Interviewer: This site on TsaE, a tRNA threonylcarbamoyladenosine biosynthesis protein from Desulfobulbus sp., mixes strand backbone, greasy side chains and charged groups. A binder has to cover the greasy parts while compensating any polar group it takes away from water. Our starting point is a 65-residue minibinder.

The target is: MTDKCIITQDDRNTFLLQVRDVAHTARIGQALGKQCSPGDVLLLSGDLGAGKTTVTQSIAVGMEVSPDQYVTSPSFALMHEYRGRLPLYHMDFYRLAGEDDVEGAGLLEYIGGSGVAVIEWADRMGSLCPQNRLEIKITCTGETERLYTFIPYGASWLKRISCLFTEEFSD

The starting binder is: SELLFRALGEVAFPDDPKKQEELAEILLAANAKRPLTFRQAVKIMMKFEKENGVDSNYPVADANQ

Backbone model:
């Protein structure tokens, strides 16, 4: 996409990536991980089995989390911490009912600080959801095919996603 | 392709199932005449959005190397 496709302040900046083979998930996640900075928040959503944990594993690789730190879904623990070039906090709010529960879980201190937060089921945050974030939705469009919808919030994420779409995700 | 076209409908009209179905039908009909590329499907989606009062522009990529 060219700069002439720049979205105005009043329009949502929605970037669409077709992935025809889920084997390419590693490249997508690694590129995102390499771009992560302190305080970054990424929200993952998508169909059951769409590949949210696989994307998180790939982000971890891009953040230089060593392979011996096996990245798995946090499940009942609500959060797992990994150590790469920055702390990586993988959170899953599936079991929480809403923002009162999220606040009560004591996890907000890990969001927006010195590390990177990757959050599943972030709708449970309600008004607690950070203003500067990247939303990623993964939709199954076939056995091996996915549609990725990227919605950057904030100028930094808009710039980084725009660059990724021109330099890493484009053929 | 039907799953992709339905996914595009949800992108375009997340809160309007009737519009989602209308777009999916348009895309399926076009695809039956001549198979659509991803970029062509997104262009049809944007045209339909404009006809329904939504002015959108979607940067796209195809990770099919």
């Amino acid at each position: 996409m060219t700069d002439k496709c720049i979205i105005t302040q009043d329009d949502r900046n929605t970037f669409l990536l077709q992935v025809r083979d889920v084997a390419h998930t590693a490249r997508i996640g690694q590129a995102l991980g390499k771009q992560c900075s302190p305080g970054d928040v990424l929200l993952l959503s998508g169909d059951l089995g769409a590949g949210k944990t696989t994307v998180t594993q790939s982000i971890a690789v891009g953040m230089e989390v060593s392979p011996d730190q096996y990245v798995t879904s946090p499940s009942f623990a609500l959060m797992h911490e990994y150590r790469g070039r920055l702390p990586l906090y993988h959170m899953d709010f599936y079991r929480l009912a809403g923002e009162d529960d999220v606040e009560g879980a004591g996890l907000l201190e890990y969001i927006g600080g010195s590390g990177v937060a990757v959050i599943e089921w972030a709708d449970r945050m309600g008004s607690l959801c950070p203003q500067n974030r990247l939303e990623i939705k993964i939709t199954c469009t076939g056995e091996t095919e996915r549609l990725y919808t990227f919605i950057p919030y904030g100028a930094s994420w808009l710039k980084r996603i725009s660059c990724l779409f021109t330099e890493e995700f484009s053929d | 392709s039907e799953l992709l076209f339905r996914a595009l409908g949800e992108v375009a009209f997340p809160d309007d199932p009737k519009k989602q179905e209308e777009l999916a039908e348009i895309l399926l009909a076009a695809n039956a005449k001549r198979p659509l590329t991803f970029r062509q499907a997104v262009k049809i989606m944007m045209k339909f959005e404009k006809e329904n009062g939504v002015d959108s522009n979607y940067p796209v990529a195809d990770a099919n190397q």

How do they meet?

Designer: All structures and binding effects here are computed, not measured. The binder's strand, around Tyr58 to Ala63, forms backbone hydrogen bonds with target Leu16 and Gln18, while its helices cover target Leu16, Thr139, Thr141 and Leu147. Each mutant is compared with the parent, the best design so far.

Interviewer: What does V60Y+A61M do?

Designer: It is expected to hurt. Binder position 60 loses target Leu16, and Met61 touches target Ile7, whereas Ala61 bonds to the backbone of target Leu16 and Gln18. The pose shifts, so the added bulk may disturb strand pairing.

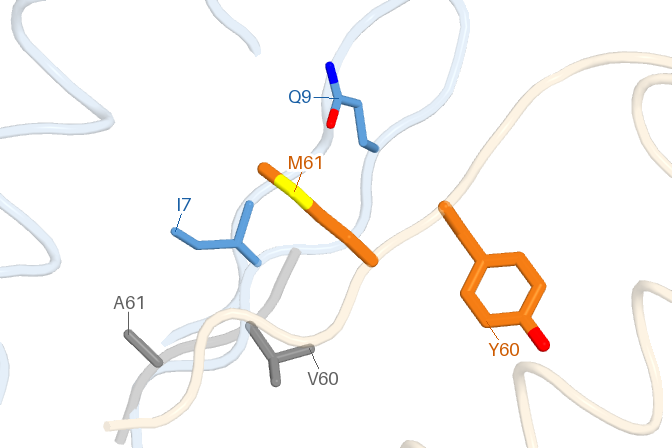
V60Y+A61M near target Ile7 and Gln9, with the parent laid onto the new pose, old side chains gray, new ones orange and target residues blue. Here and below, any dashes link polar atoms that lie close in one sampled model; the text counts only contacts that most of the models share.

Interviewer: And L3I+V42A, in the helices?

Designer: This mutant is expected to be a much weaker binder. Ile3 touches target Thr141 just as leucine does, but Ala42 loses valine's contact with target Leu16. Lost hydrophobic cover is a plausible cause, although neither swap is isolated.

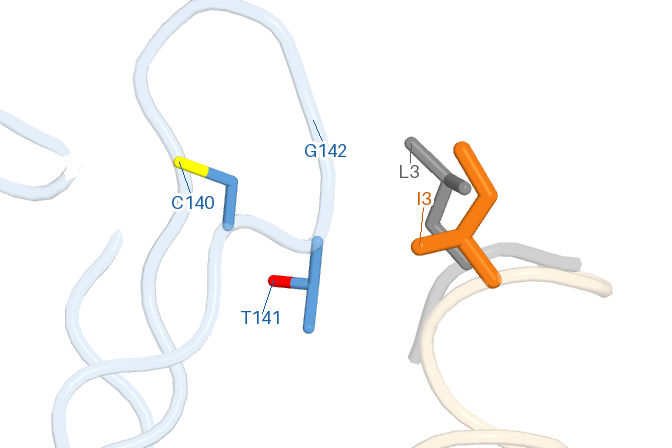
L3I beside target Cys140, Thr141 and Gly142.

Interviewer: How does L4A+V60L fare?

Designer: It is computed to be strongly unfavorable. Ala4 keeps target Thr141 but no longer reaches Leu147, and Leu60 lacks valine's contact with target Leu16. The binder adopts a different pose, so these losses could be causes or consequences.

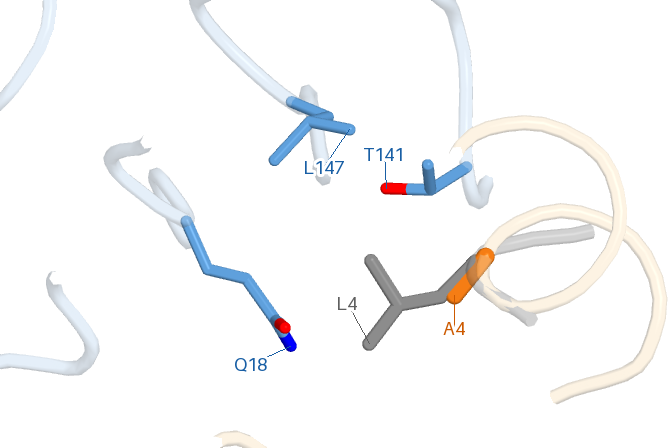
L4A with target Gln18, Thr141 and Leu147.

Interviewer: What about F38M+M45V?

Designer: That is expected to hurt badly. In the parent, Phe38 lies against target Leu16, Gln18 and Leu147, while Met45 only grazes Leu16. The mutant cannot be placed reliably, so its contacts are unknown. Flexible methionine may be a poor substitute for a broad, rigid ring.

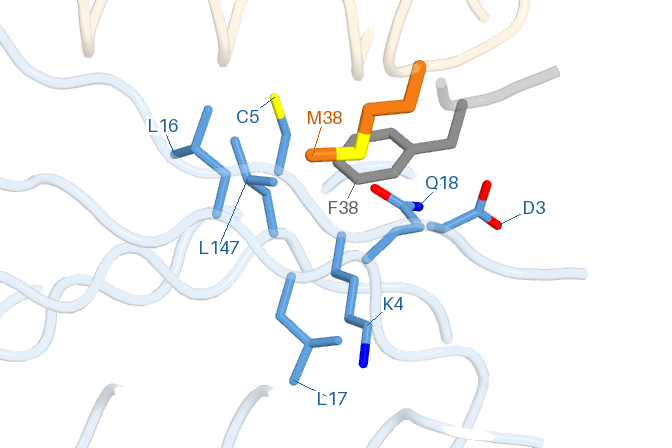
F38M with target residues including Leu16, Gln18 and Leu147.

Interviewer: What comes of D55E+A63G?

Designer: It is computed to be about neutral, and the starting design remains the parent. Binder Asp55 only brushes target Asp11, and Glu55 has no lasting partner. Gly63 keeps alanine's backbone hydrogen bond to target Gln18, which needs no side chain.

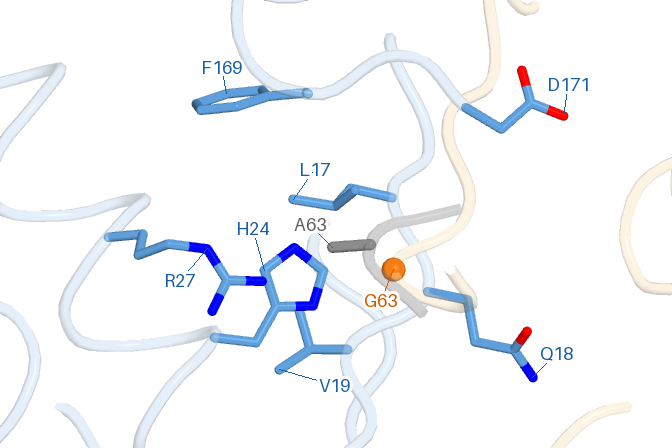
A63G near target Leu17, Gln18, Val19 and His24.

Interviewer: And D55E+P59Y?

Designer: The pair is expected to help, and becomes the parent. Pro59 touches target Phe15 and pairs with the Leu16 backbone. Tyr59 keeps both, reaches target Ile7, and hydrogen-bonds to Asn13 and the Thr14 backbone. Binder Asn57 also gains bonds to those last two residues. Proline lacks a backbone NH, so replacing it plausibly extends strand pairing. Glu55 again has no steady contact, which points toward position 59 without isolating it.

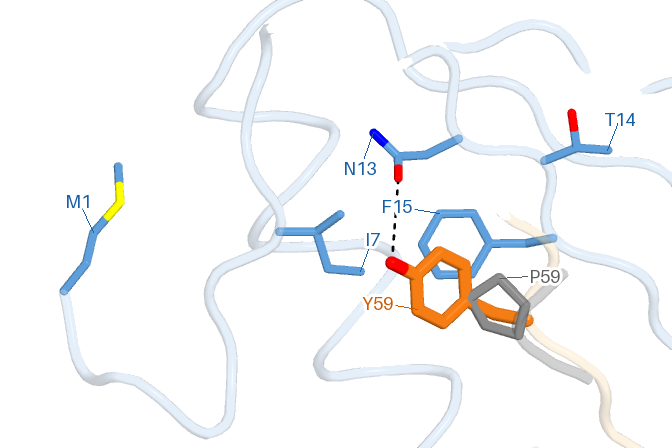
P59Y with target Ile7, Asn13, Thr14 and Phe15.

Interviewer: From that parent, what does Y59D+V60T give?

Designer: It is expected to be a far weaker binder. Asp59 trades all of tyrosine's contacts for one with target Ile6, and Thr60 loses valine's light touch on target Leu16 and Phe165. The pose shifts, bringing binder Phe38 and Val42 toward target Asp3, Lys4 and Cys5. A small, charged group probably suits the ring's greasy surroundings poorly.

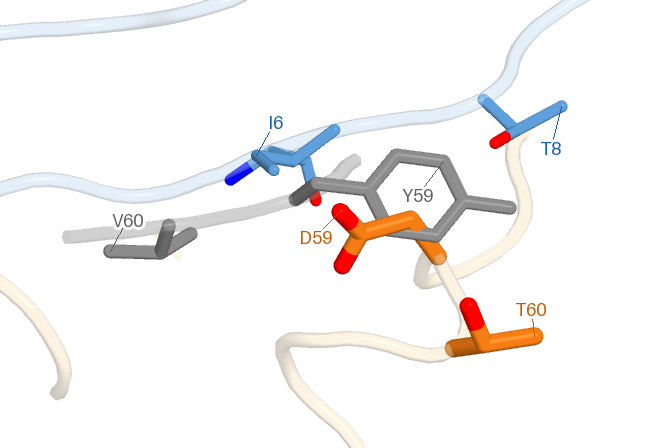
Y59D+V60T near target Ile6 and Thr8, with the parent laid onto the new pose.

Interviewer: How about A61W+N64D?

Designer: That combination is computed to be unfavorable. Trp61 retains alanine's backbone bonds and contact with target Phe165, and adds Phe169. Asp64 stays against target Arg20, gaining hydrogen bonds to its backbone and to His24. These added contacts do not explain the decline.

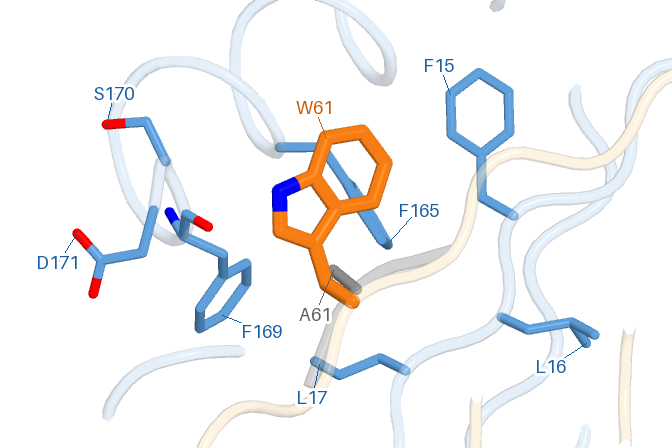
A61W among target Leu16, Leu17, Phe165 and Phe169.

Interviewer: What happens with Y59W+D62Y?

Designer: Little change is expected, so the parent stays. Trp59 preserves the backbone pairing but loses target Ile7 and the hydrogen bond to Asn13. Tyr62 gives up aspartate's salt bridge with target Arg20 for contacts with Gln18, Ser170 and Asp171. Gains and losses may cancel.

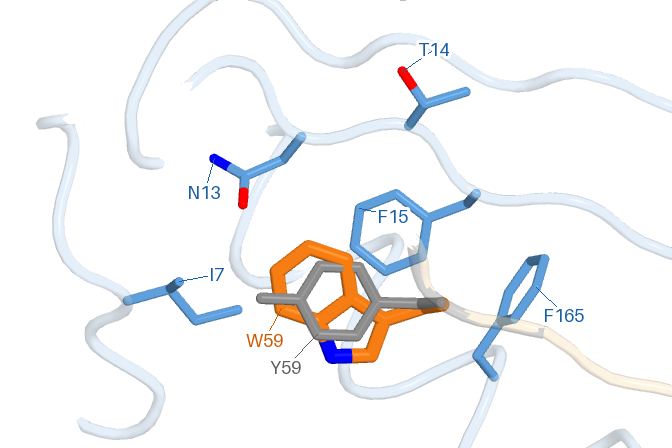
Y59W beside target Ile7, Asn13 and Phe15.

Interviewer: And E10Y+N57Y?

Designer: These swaps are expected to hurt considerably. Tyr10 loses glutamate's salt bridge with target Lys137. Tyr57 keeps the backbone bond to target Thr14 but loses asparagine's bonds to Arg12 and Asn13, and binder Tyr59 loses its Asn13 bond too. Both swaps remove polar pairings, so either could be responsible.

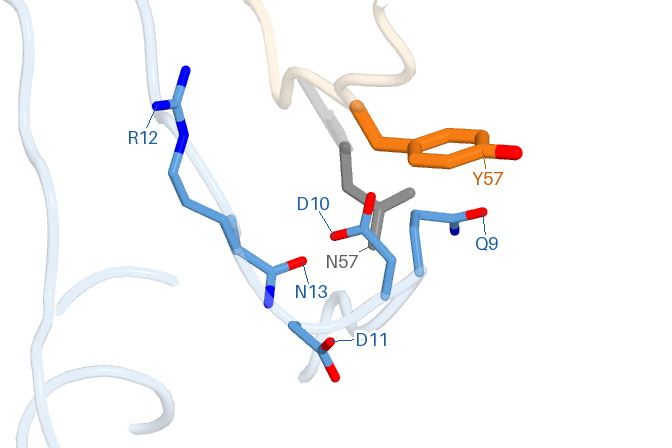
N57Y near target Asp11, Arg12 and Asn13.

Interviewer: What is the prediction for V60D+D62L?

Designer: It is computed to be highly unfavorable. Asp60 finds no steady partner, and Leu62 merely skims target Thr166, with the Arg20 salt bridge gone. The pose shifts, and binder Asn57 lets go of target Arg12 and Asn13. Putting a charge beside greasy target Leu16 while removing a paired charge could be doubly costly.

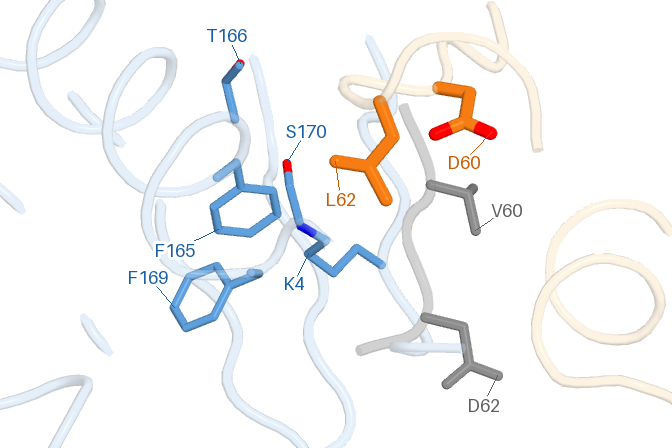
V60D+D62L near target Phe165, Thr166 and Phe169, with the parent laid onto the new pose.

Interviewer: Where does L4I+A63S land?

Designer: It is expected to bind about as well as the parent, and is not kept. Ile4 holds target Thr141 and adds Leu147. Ser63 gains hydrogen bonds to the backbone of target Gln18 and Arg20, but loses alanine's contacts with Leu17 and Val19. Such bonds may do little more than replace those serine makes with water.

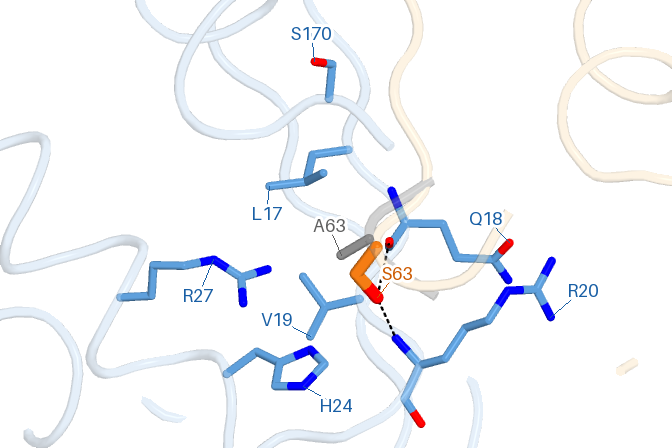
A63S with target Leu17, Gln18, Val19 and Arg20.

Interviewer: What about L4W+D62R?

Designer: This one is expected to be a weaker binder. Trp4, though larger than leucine, still touches only target Thr141. Arg62 meets target Gln18 and Ser170 but forfeits the salt bridge with Arg20, while binder Ser56 gains bonds to target Arg12 and Thr14. Since the roughly neutral Tyr62 mutant also lacks that bridge, the reversed charge or the tryptophan may matter more.

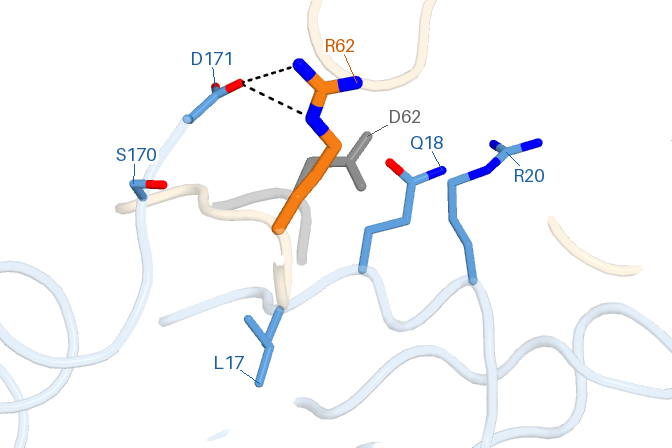
D62R near target Gln18, Arg20, Ser170 and Asp171.

Interviewer: How does Y59F+A63L fare?

Designer: It is computed to be favorable, and both swaps carry forward. Phe59 loses the hydroxyl's bond to target Asn13 but keeps the ring contacts and backbone pairing. Where Ala63 touches target Leu17 and Val19, Leu63 reaches Leu17, His24, Ile28 and Phe169, and adds a backbone bond to Arg20. Filling this largely hydrophobic space between the target's strand and helices is a likely benefit, though the swaps are not separated.

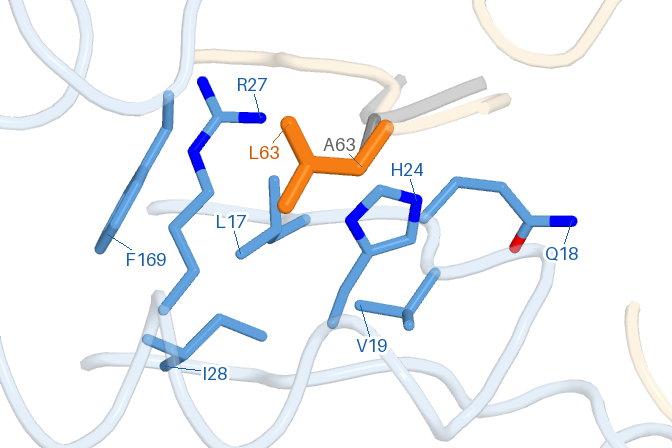
A63L among target Leu17, His24, Ile28 and Phe169.

Interviewer: And F38Y+Y58F?

Designer: The pair is expected to hurt greatly. Tyr38 still meets target Gln18 and Leu147, but exchanges nonpolar contact with Leu16 for a hydrogen bond to its backbone. Phe58 touches target Thr14 and Leu16 as tyrosine does. Burying a hydroxyl at position 38 may be costly, but the contacts hardly explain so large a drop.

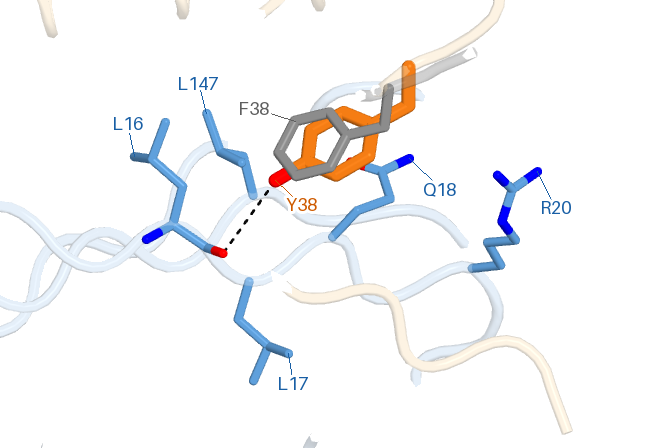
F38Y beside target Leu16, Gln18 and Leu147.

Interviewer: What does L8D+V60L do?

Designer: It is expected to be a much weaker binder. The parent's Leu8 lightly touches target Leu16 and Leu147, and its Val60 grazes target Leu16 and Phe165. No trustworthy arrangement emerges for the mutant. Aspartate might destabilize the helix or its greasy face, and leucine favors strands less than valine does.

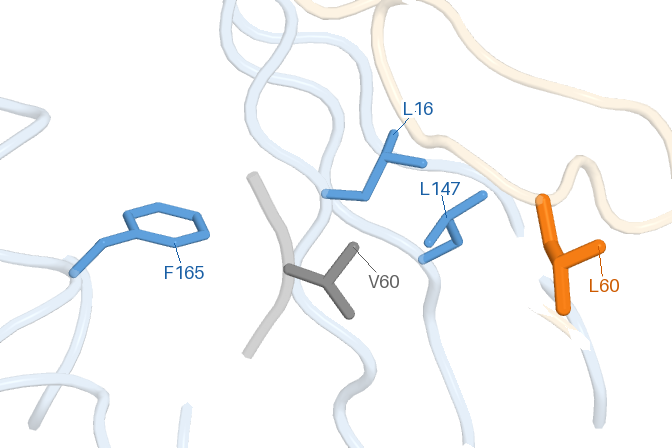
V60L near target Leu16, Leu147 and Phe165, with the mutant laid onto the parent's pose.

Interviewer: Which design is best overall?

Designer: The one carrying D55E+P59F+A63L relative to the start. It is expected to be a far stronger binder than the starting design, and its interface is predicted with confidence.

Its sequence is: SELLFRALGEVAFPDDPKKQEELAEILLAANAKRPLTFRQAVKIMMKFEKENGVESNYFVADLNQ

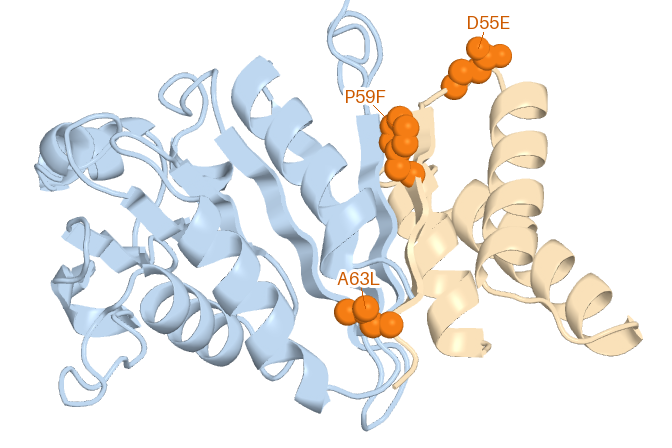
The whole final complex, with the target pale blue, the binder pale orange and side chains that differ from the start as orange spheres.

Interviewer: So what does this target want from a binder?

Designer: The predictions favor a strand paired along the target's backbone from Arg12 to Arg20. On that strand they favor asparagine at 57 for target Asn13, an aromatic ring at 59 against target Ile7 and Phe15, small alanine at 61, and leucine at 63 reaching target Leu17, Ile28 and Phe169. They also favor keeping binder Phe38, Val42 and Tyr58 over target Leu16, and acidic residues at 10 and 62 opposite target Lys137 and Arg20, though 62 appears to tolerate tyrosine.

They argue against shrinking binder Leu4 or Val42, replacing Phe38, or putting aspartate at 8, 59 or 60. Every mutant replacing Val60 is computed to be unfavorable, despite that residue's modest contacts. Because the swaps all come in pairs, each single-position preference remains an inference.